# Reading the interface of a minibinder for a Leptospira SWIM-type protein

The target was a SWIM-type domain-containing protein from Leptospira interrogans.

Target sequence: MLSLKKAKEALSQVTKSLPSDTIIKRGIELFNFGEVHDLLETKQNHYYMKVSGTSAVYELEIQISSPKKTKVICNCPYDMDVYCKHAVAAILQIVFSGFINRKDKTKQPELSKILPSVSQKDLVKFLLEKAGSDPRFYKELTIFFHNPILNQELLIWKK

Starting minibinder: MLAMAAAAKRQLSTLSRAQKRRITAFNEEYEDELDRMDSGEAPAFEEAYIDFFLEAMEVDGKNIASMRELLREAFKEMREFFRDLRARAAQ

Computed backbone of the complex, before any changes:
Amino acid sequence: MLSLKKAKEALSQVTKSLPSDTIIKRGIELFNFGEVHDLLETKQNHYYMKVSGTSAVYELEIQISSPKKTKVICNCPYDMDVYCKHAVAAILQIVFSGFINRKDKTKQPELSKILPSVSQKDLVKFLLEKAGSDPRFYKELTIFFHNPILNQELLIWKK
Amino acid sequence: MLAMAAAAKRQLSTLSRAQKRRITAFNEEYEDELDRMDSGEAPAFEEAYIDFFLEAMEVDGKNIASMRELLREAFKEMREFFRDLRARAAQ
């Protein structure tokens, strides 16, 4: 769980302009409880995501520029500070997703070292547990494995 | 980056409003201790916080050991992230 002090430290990586502590705390809540969805880097330093609000899901577009300039477009009805709580949550998600200091883009997958050594039994267990807690992942998993082309490949690998 | 923190957050997104309020209230009350935990200076508090988290999330008994390890790794990832961030800021 992210503290106010740590959140300010993370936000300061990409902006010199912080909103009030009240706004930051509300954004931390959204970030901590996974309310930022569908983060996509649409092009270098340009981001799109959705943030769940009380009564609606809001869409955000964020451009992060050097030095520490971040522009936000949010379709929420409230923008009484330099950043709304949805913008705070979204910026935190970008910072903690590793986009800001990408020295080595191949470094994100220690998974490429780990997964080859994991047994099929353990992979199946993880996938079922994750699908049980994430309905969108459940749906994606079922679609992927009902693909006839993929099923043919799996059958070939039995030989 | 921060794969274990992201996995922990996915588990948190399924919590009820009451569970989220309980966790938020705890975090606000113990903000200073959480900062020391995030800096690696409160290992005893970190274990107590993990115990609180598992209880507040109502983790099924068969999943407690795996969730505990996930939380330990997520907190380790967060400490390493801020250590690296501060090192870059000092340069």

However plausible they may seem, all the structures and binding effects described here were computed, not measured.

## 1. R10K

R10K left predicted binding essentially unchanged. Neither arginine nor lysine at this position in the binder's first helix made a steady target contact, and the swap preserved the positive charge. Elsewhere, binder R88 lost its packing against target N101 at no evident cost. The starting design remained the parent sequence, the one on which new variants were built.

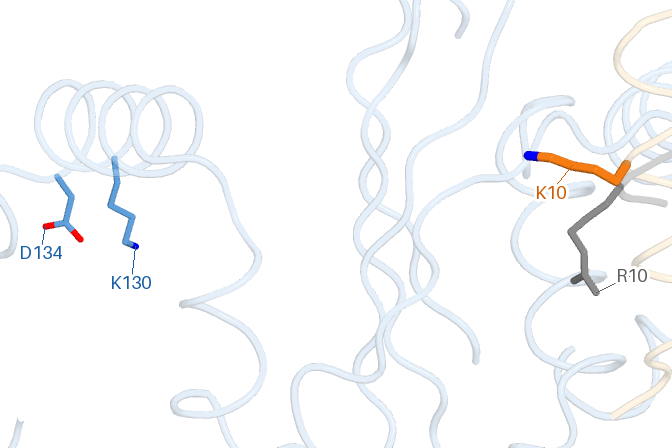
R10K with target K130 and D134, showing the old side chain in gray, the new one in orange and target residues in blue. Each close-up shows one of several predicted models, with close polar atoms joined by dashes; a bond that most other predictions lack is treated as absent in the text.

## 2. D38W/F82K/L85R

The calculation strongly disfavored D38W/F82K/L85R, and the variant was dropped without a reliable bound structure. In the parent, binder D38 rested against target K6. On the fourth helix, F82 contacted target L2, K6, E9 and F96, while L85 met target E9 and Q13. Putting charges at these two hydrophobic positions may have spoiled their packing, although the bulky tryptophan could also have been responsible.

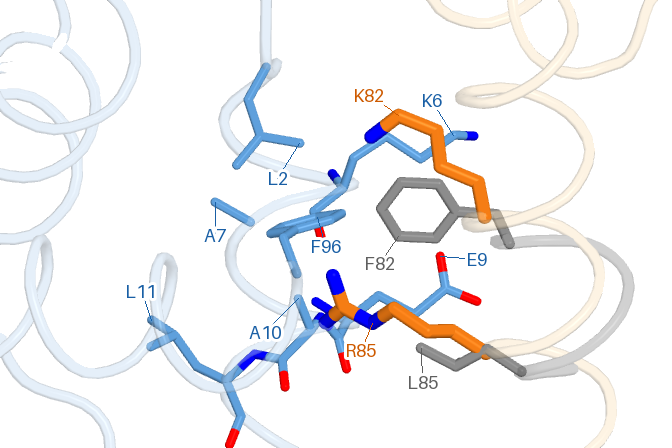
F82K and L85R, overlaid on the parent's pose, with target residues including L2, K6, E9 and F96.

## 3. K9L/Q11H

With K9L/Q11H, predicted binding stayed about the same. Leucine at binder position 9 kept the lysine's packing against target F31 and N32 but could not form its hydrogen bond to target Q93. Position 11 had no steady contact before or after. Binder S13 gained a contact with target G34, while binder R86 stopped packing against target E9. The hydrogen bond seemed dispensable in this combination, and the parent was retained.

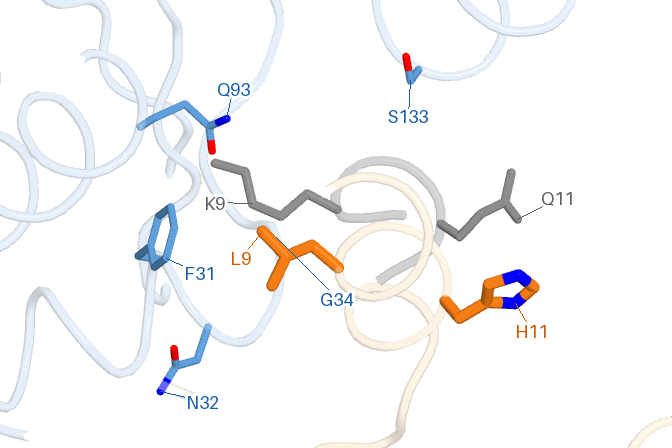
K9L and Q11H with target F31, N32, G34, Q93 and S133.

## 4. I23W/N27L

I23W/N27L sharply reduced predicted binding and was discarded. Both positions lay in the binder's second helix, where I23 had contacted target F33 and N27 had contacted target M1. The variant could not be placed on the target with confidence. Tryptophan may have been too large for the space beside F33, but its effect could not be separated from that of losing the polar asparagine.

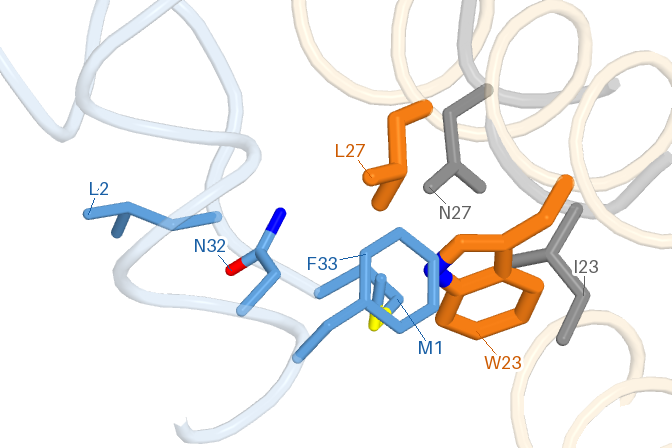
I23W and N27L, superimposed on the parent's pose, with target M1, L2, N32 and F33.

## 5. K9Y/R10W/E31V

The triple mutation K9Y/R10W/E31V was heavily disfavored by the calculation. No dependable complex emerged, and the parent stayed. Two large aromatics had entered the first helix, one replacing the lysine bonded to target Q93. On the second helix, binder E31 had accepted a hydrogen bond from the backbone of target L4, which a valine side chain cannot do. Either the added bulk or the missing bond could explain the result.

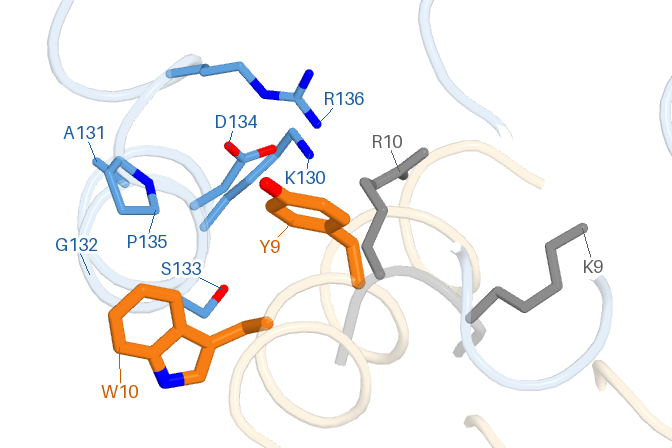
K9Y and R10W, placed on the parent's pose, with target residues K130 through R136.

## 6. L2I/K20L/M78V

Predicted binding fell steeply with L2I/K20L/M78V, which gave no trustworthy pose and was set aside. Binder L2 and M78 had both leaned on target F96. Binder K20, in the second helix, had packed against target F33 and formed a salt bridge with target E35. Leucine offers a nonpolar surface but no charge, so losing that bridge was a plausible cause, as was altered packing around F96.

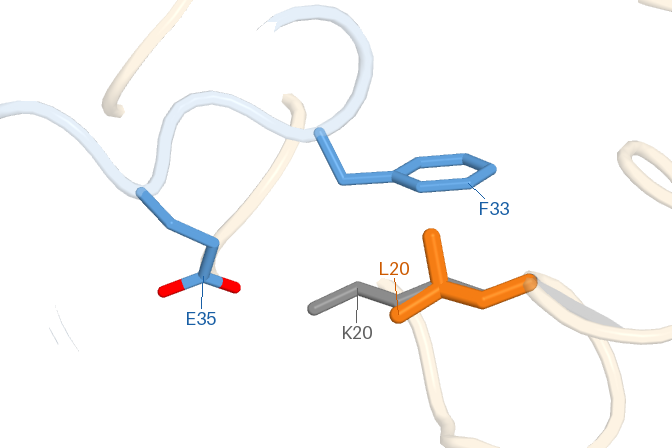
K20L, overlaid on the parent's pose, with target F33 and E35.

## 7. S13A/K20L

S13A/K20L greatly reduced predicted binding and was not kept. Its bound arrangement was uncertain, but in the parent, binder S13 had only grazed target F33 and G34, and alanine is a modest change from serine. Suspicion therefore fell on the loss of binder K20 and its salt bridge to target E35, although K20L was not tested alone.

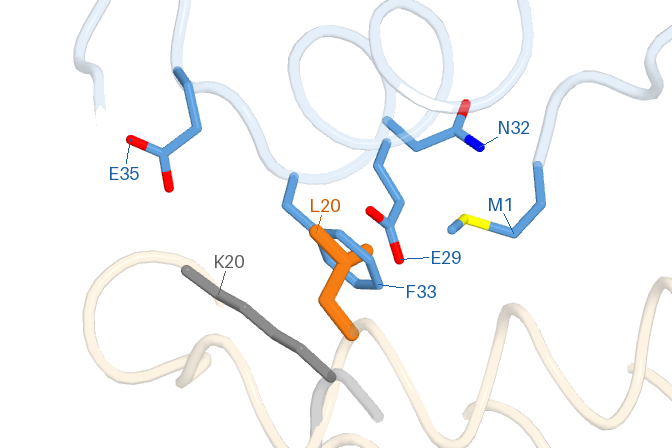
K20L, set into the parent's pose, with target M1, E29, N32, F33 and E35.

## 8. N27V/M78L

For N27V/M78L, predicted binding was much reduced. Binder N27 had lain against target M1, and M78, in the fourth helix, against target F96. Branched side chains might have fitted these places poorly, but without a credible model of the complex the contacts did not settle the cause. Neither mutation was carried forward.

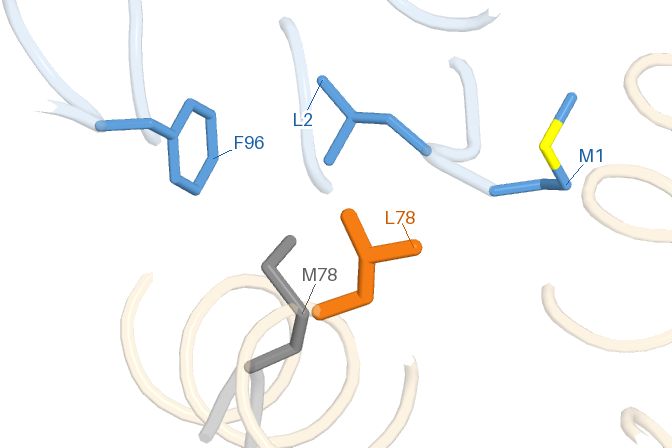
M78L, superimposed on the parent's pose, with target M1, L2 and F96.

## 9. S13Y/K20L/R86N

S13Y/K20L/R86N was strongly disfavored by the calculation, leaving the parent in place. The mutations removed the charges behind the salt bridges from binder K20 to target E35 and from binder R86 to target E9. They also put a large ring where serine had skimmed target F33 and G34. Any relief of repulsion between R86 and target K6 apparently did not compensate, and no reliable pose was obtained.

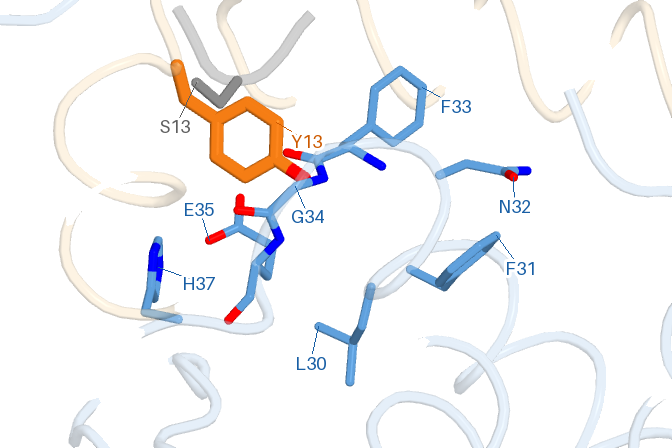
S13Y, placed on the parent's pose, with target residues L30 through E35 and H37.

## 10. D38L

D38L greatly improved predicted binding. Aspartate at this second-helix position had packed only against target K6, whereas leucine reached target L2 and S3 as well. An acid might seem the natural partner for lysine, but much of a lysine side chain is hydrocarbon, and together with L2 it probably offered a surface better suited to leucine.

Nearby, binder E31 added packing against target L4 and a hydrogen bond to the backbone of target K5, and binder L34 settled against target S3. Contacts were lost between binder N27 and target M1, binder M78 and target F96, and binder F82 and target E9. This variant became the parent sequence.

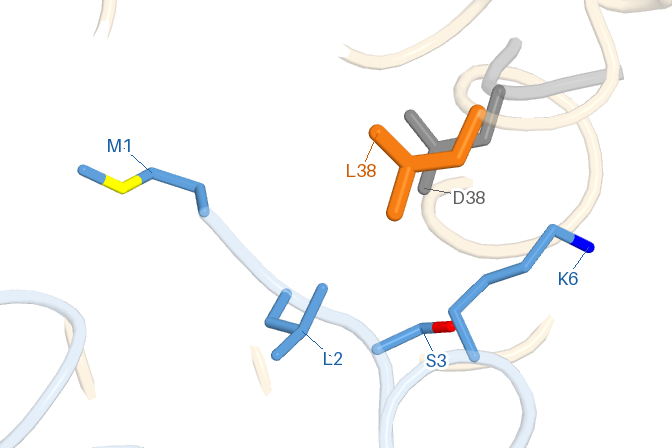
D38L with target M1, L2, S3 and K6.

## 11. M1I/M78W/R88H

Against the new parent, M1I/M78W/R88H reduced predicted binding. Binder M78 had contacted target M1 and L2, while tryptophan contacted target L2, F31 and F96. Binder H88 turned a glancing contact with target N101 into packing and a hydrogen bond, binder I1 brushed target S97, and binder D32 gained a salt bridge to target K5. These apparent gains did not explain the decline, and the variant was dropped.

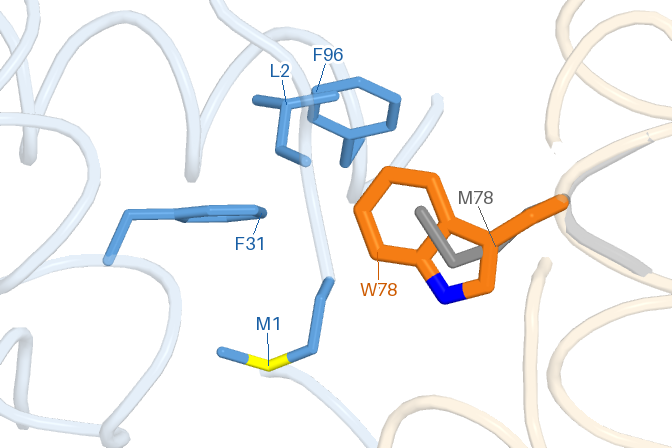
M78W with target M1, L2, F31 and F96, the parent binder overlaid on the new pose.

## 12. S13V/E31L

A large reduction in predicted binding followed S13V/E31L, which had no convincing bound structure and was rejected. Binder S13 had made only faint contacts, but E31 had packed against target S3 and L4 and hydrogen-bonded to the backbone of L4 and K5. As with E31V, a nonpolar side chain could not accept such bonds. That suggested a need for an acceptor here, though both variants carried other mutations.

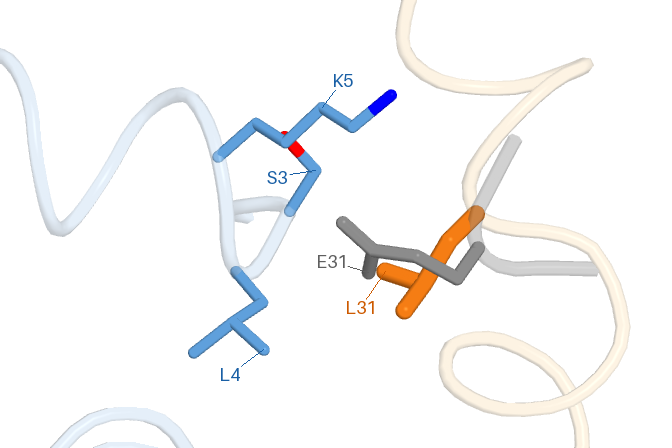
E31L, set into the parent's pose, with target S3, L4 and K5.

## 13. L34F

On its own, L34F sharply reduced predicted binding. Leucine in the binder's second helix had packed against target S3, whereas phenylalanine only brushed target M1 and S3. Binder E31 also lost its packing against target L4 and its bond to the K5 backbone, and binder D35 lost a salt bridge to target K6. The larger, rigid ring probably kept this stretch of helix from seating closely, and leucine was retained.

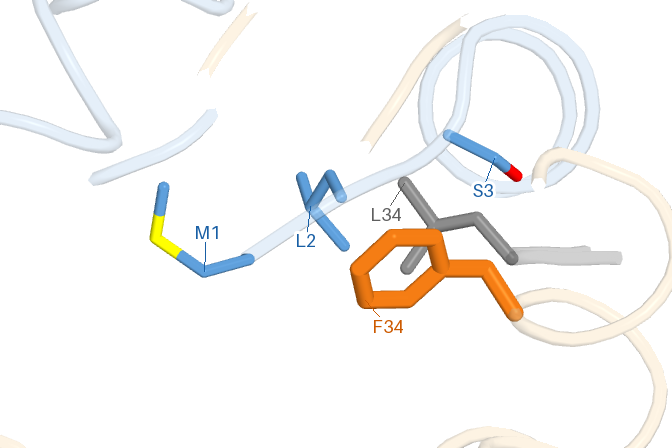
L34F with target M1, L2 and S3.

## 14. K9Q/E31D

The calculation favored K9Q/E31D, and both mutations joined D38L in the parent sequence. Glutamine at binder position 9 gave up packing against target N32, kept the hydrogen bond to target Q93 and added one to the backbone of target F31. An amide can both donate and accept hydrogen bonds, which may have suited this site.

The shorter acid at binder position 31 still packed against target S3 and bonded to the L4 backbone, though the L4 packing and K5 bond disappeared. Binder T24 gained packing against target E29. Neither mutation could be credited separately.

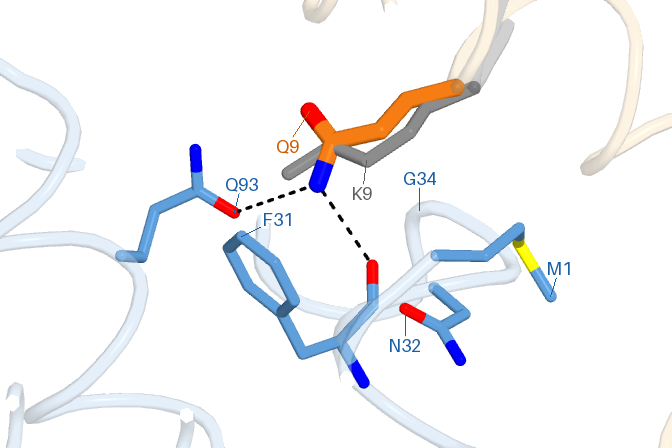
K9Q with target M1, F31, N32, G34 and Q93.

## 15. E28D

E28D made no appreciable difference to predicted binding and was not adopted. Glutamate in the binder's second helix had formed a salt bridge with target R26. The shorter aspartate lost it and sat near the like charge of target E29. The lack of a clear penalty suggested that this bridge contributed little.

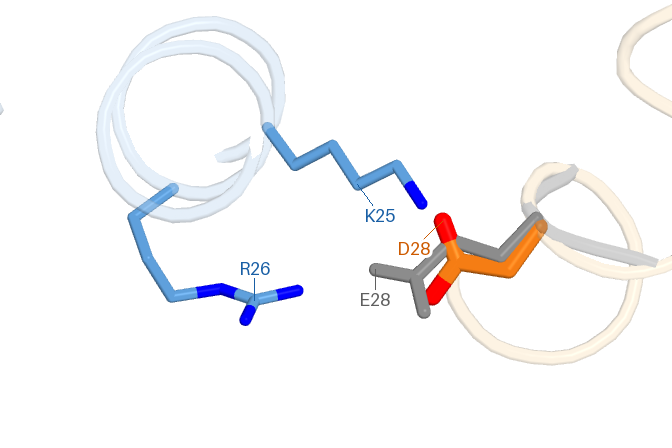
E28D with target K25 and R26.

## 16. E28Q

Predicted binding was effectively unchanged by E28Q. The neutral glutamine made no salt bridge to target R26 and only lightly touched target E29. This supported the view that the charge pair was optional, perhaps because water competed well for both partners. The parent kept E28.

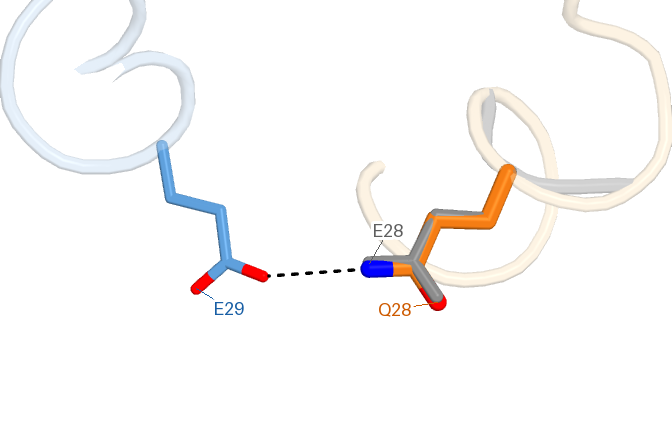
E28Q with target E29, the parent binder superimposed on the new pose.

## 17. L12Y

The calculation neither favored nor disfavored L12Y. Tyrosine in the first helix preserved leucine's contact with target F33 and also reached target M1. Binder Q9, L15 and M78 gained contacts with target G34, F33 and F96, respectively, while M78 lost target M1. There seemed to be room for a ring but no net benefit, so leucine stayed.

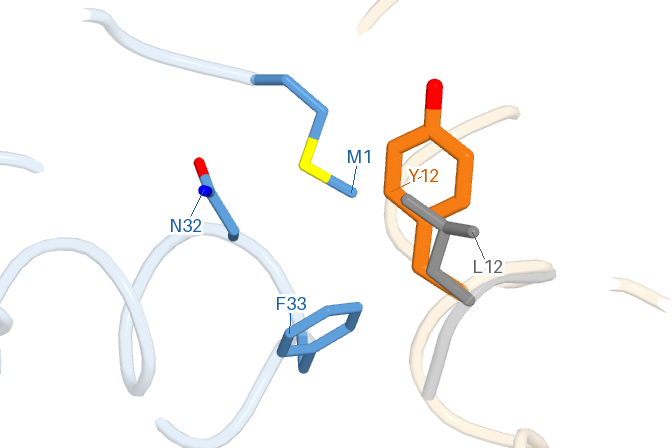
L12Y with target M1, N32 and F33, the parent binder placed on the new pose.

## 18. A5L/A8M/F53L

A5L/A8M/F53L improved predicted binding, and all three mutations were kept. Neither first-helix alanine had made a steady target contact. Binder L5 now packed against target F96, and M8 grazed target M1. In the third helix, F53L reduced packing against target M1 to a light touch. Binder Q9 gained a contact with target G34, and binder M78 lost its contact with target M1. Extra hydrophobic cover for F96 was a plausible explanation, but no variant isolated A5L.

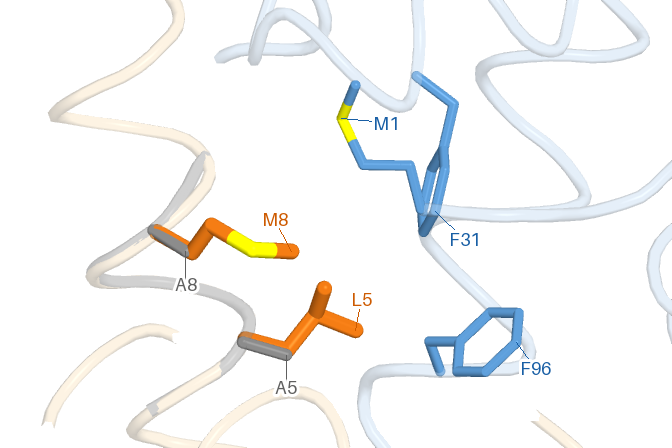
A5L and A8M with target M1, F31 and F96, the parent binder overlaid on the new pose.

## The final design and what the predictions favor

The best design overall carried A5L/A8M/K9Q/E31D/D38L/F53L. Its predicted binding was greatly improved over the start, and its interface was modelled with confidence.

Final sequence: MLAMLAAMQRQLSTLSRAQKRRITAFNEEYDDELDRMLSGEAPAFEEAYIDFLLEAMEVDGKNIASMRELLREAFKEMREFFRDLRARAAQ

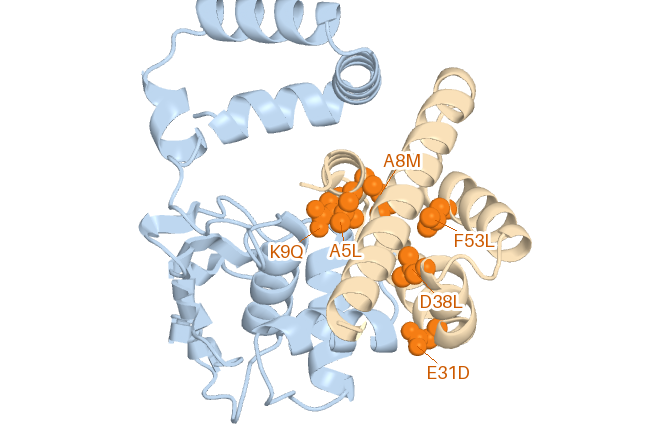
The whole final complex, with the target in pale blue, the binder in pale orange and side chains that differ from the start as orange spheres.

The predictions favored a second helix fitted closely to the target's N-terminal residues. The clearest evidence was for leucine at binder position 38, against target L2 and K6, and for leucine over phenylalanine at 34. Beside them, the favored designs kept an acid at 31 to bond to the target's L4 backbone, and D35 to engage target S3 and K6.

Hydrophobic side chains covered two target aromatics in the final model. Binder L2, L5, F81 and F82 surrounded target F96, with binder L85 extending the interface to target E9 and Q13. Binder L12, I23 and K20 met target F33, and that lysine also paired with target E35. Glutamine at binder position 9 linked the target's F31 backbone and Q93. Support for these roles came mostly from modelled contacts and combined mutations, so it was less direct.

The calculation disfavored every variant that made binder position 20 or 31 nonpolar, along with combinations that put charges at 82 and 85, tryptophan at 23, an aliphatic side chain at 27 or a substitute for methionine at 78. It was largely indifferent to R10K, L12Y and the salt bridge at 28. Added bulk and extra contacts were not enough in themselves: the predictions favored moderately sized hydrophobic side chains, with polar partners preserved for the target's backbone and E35.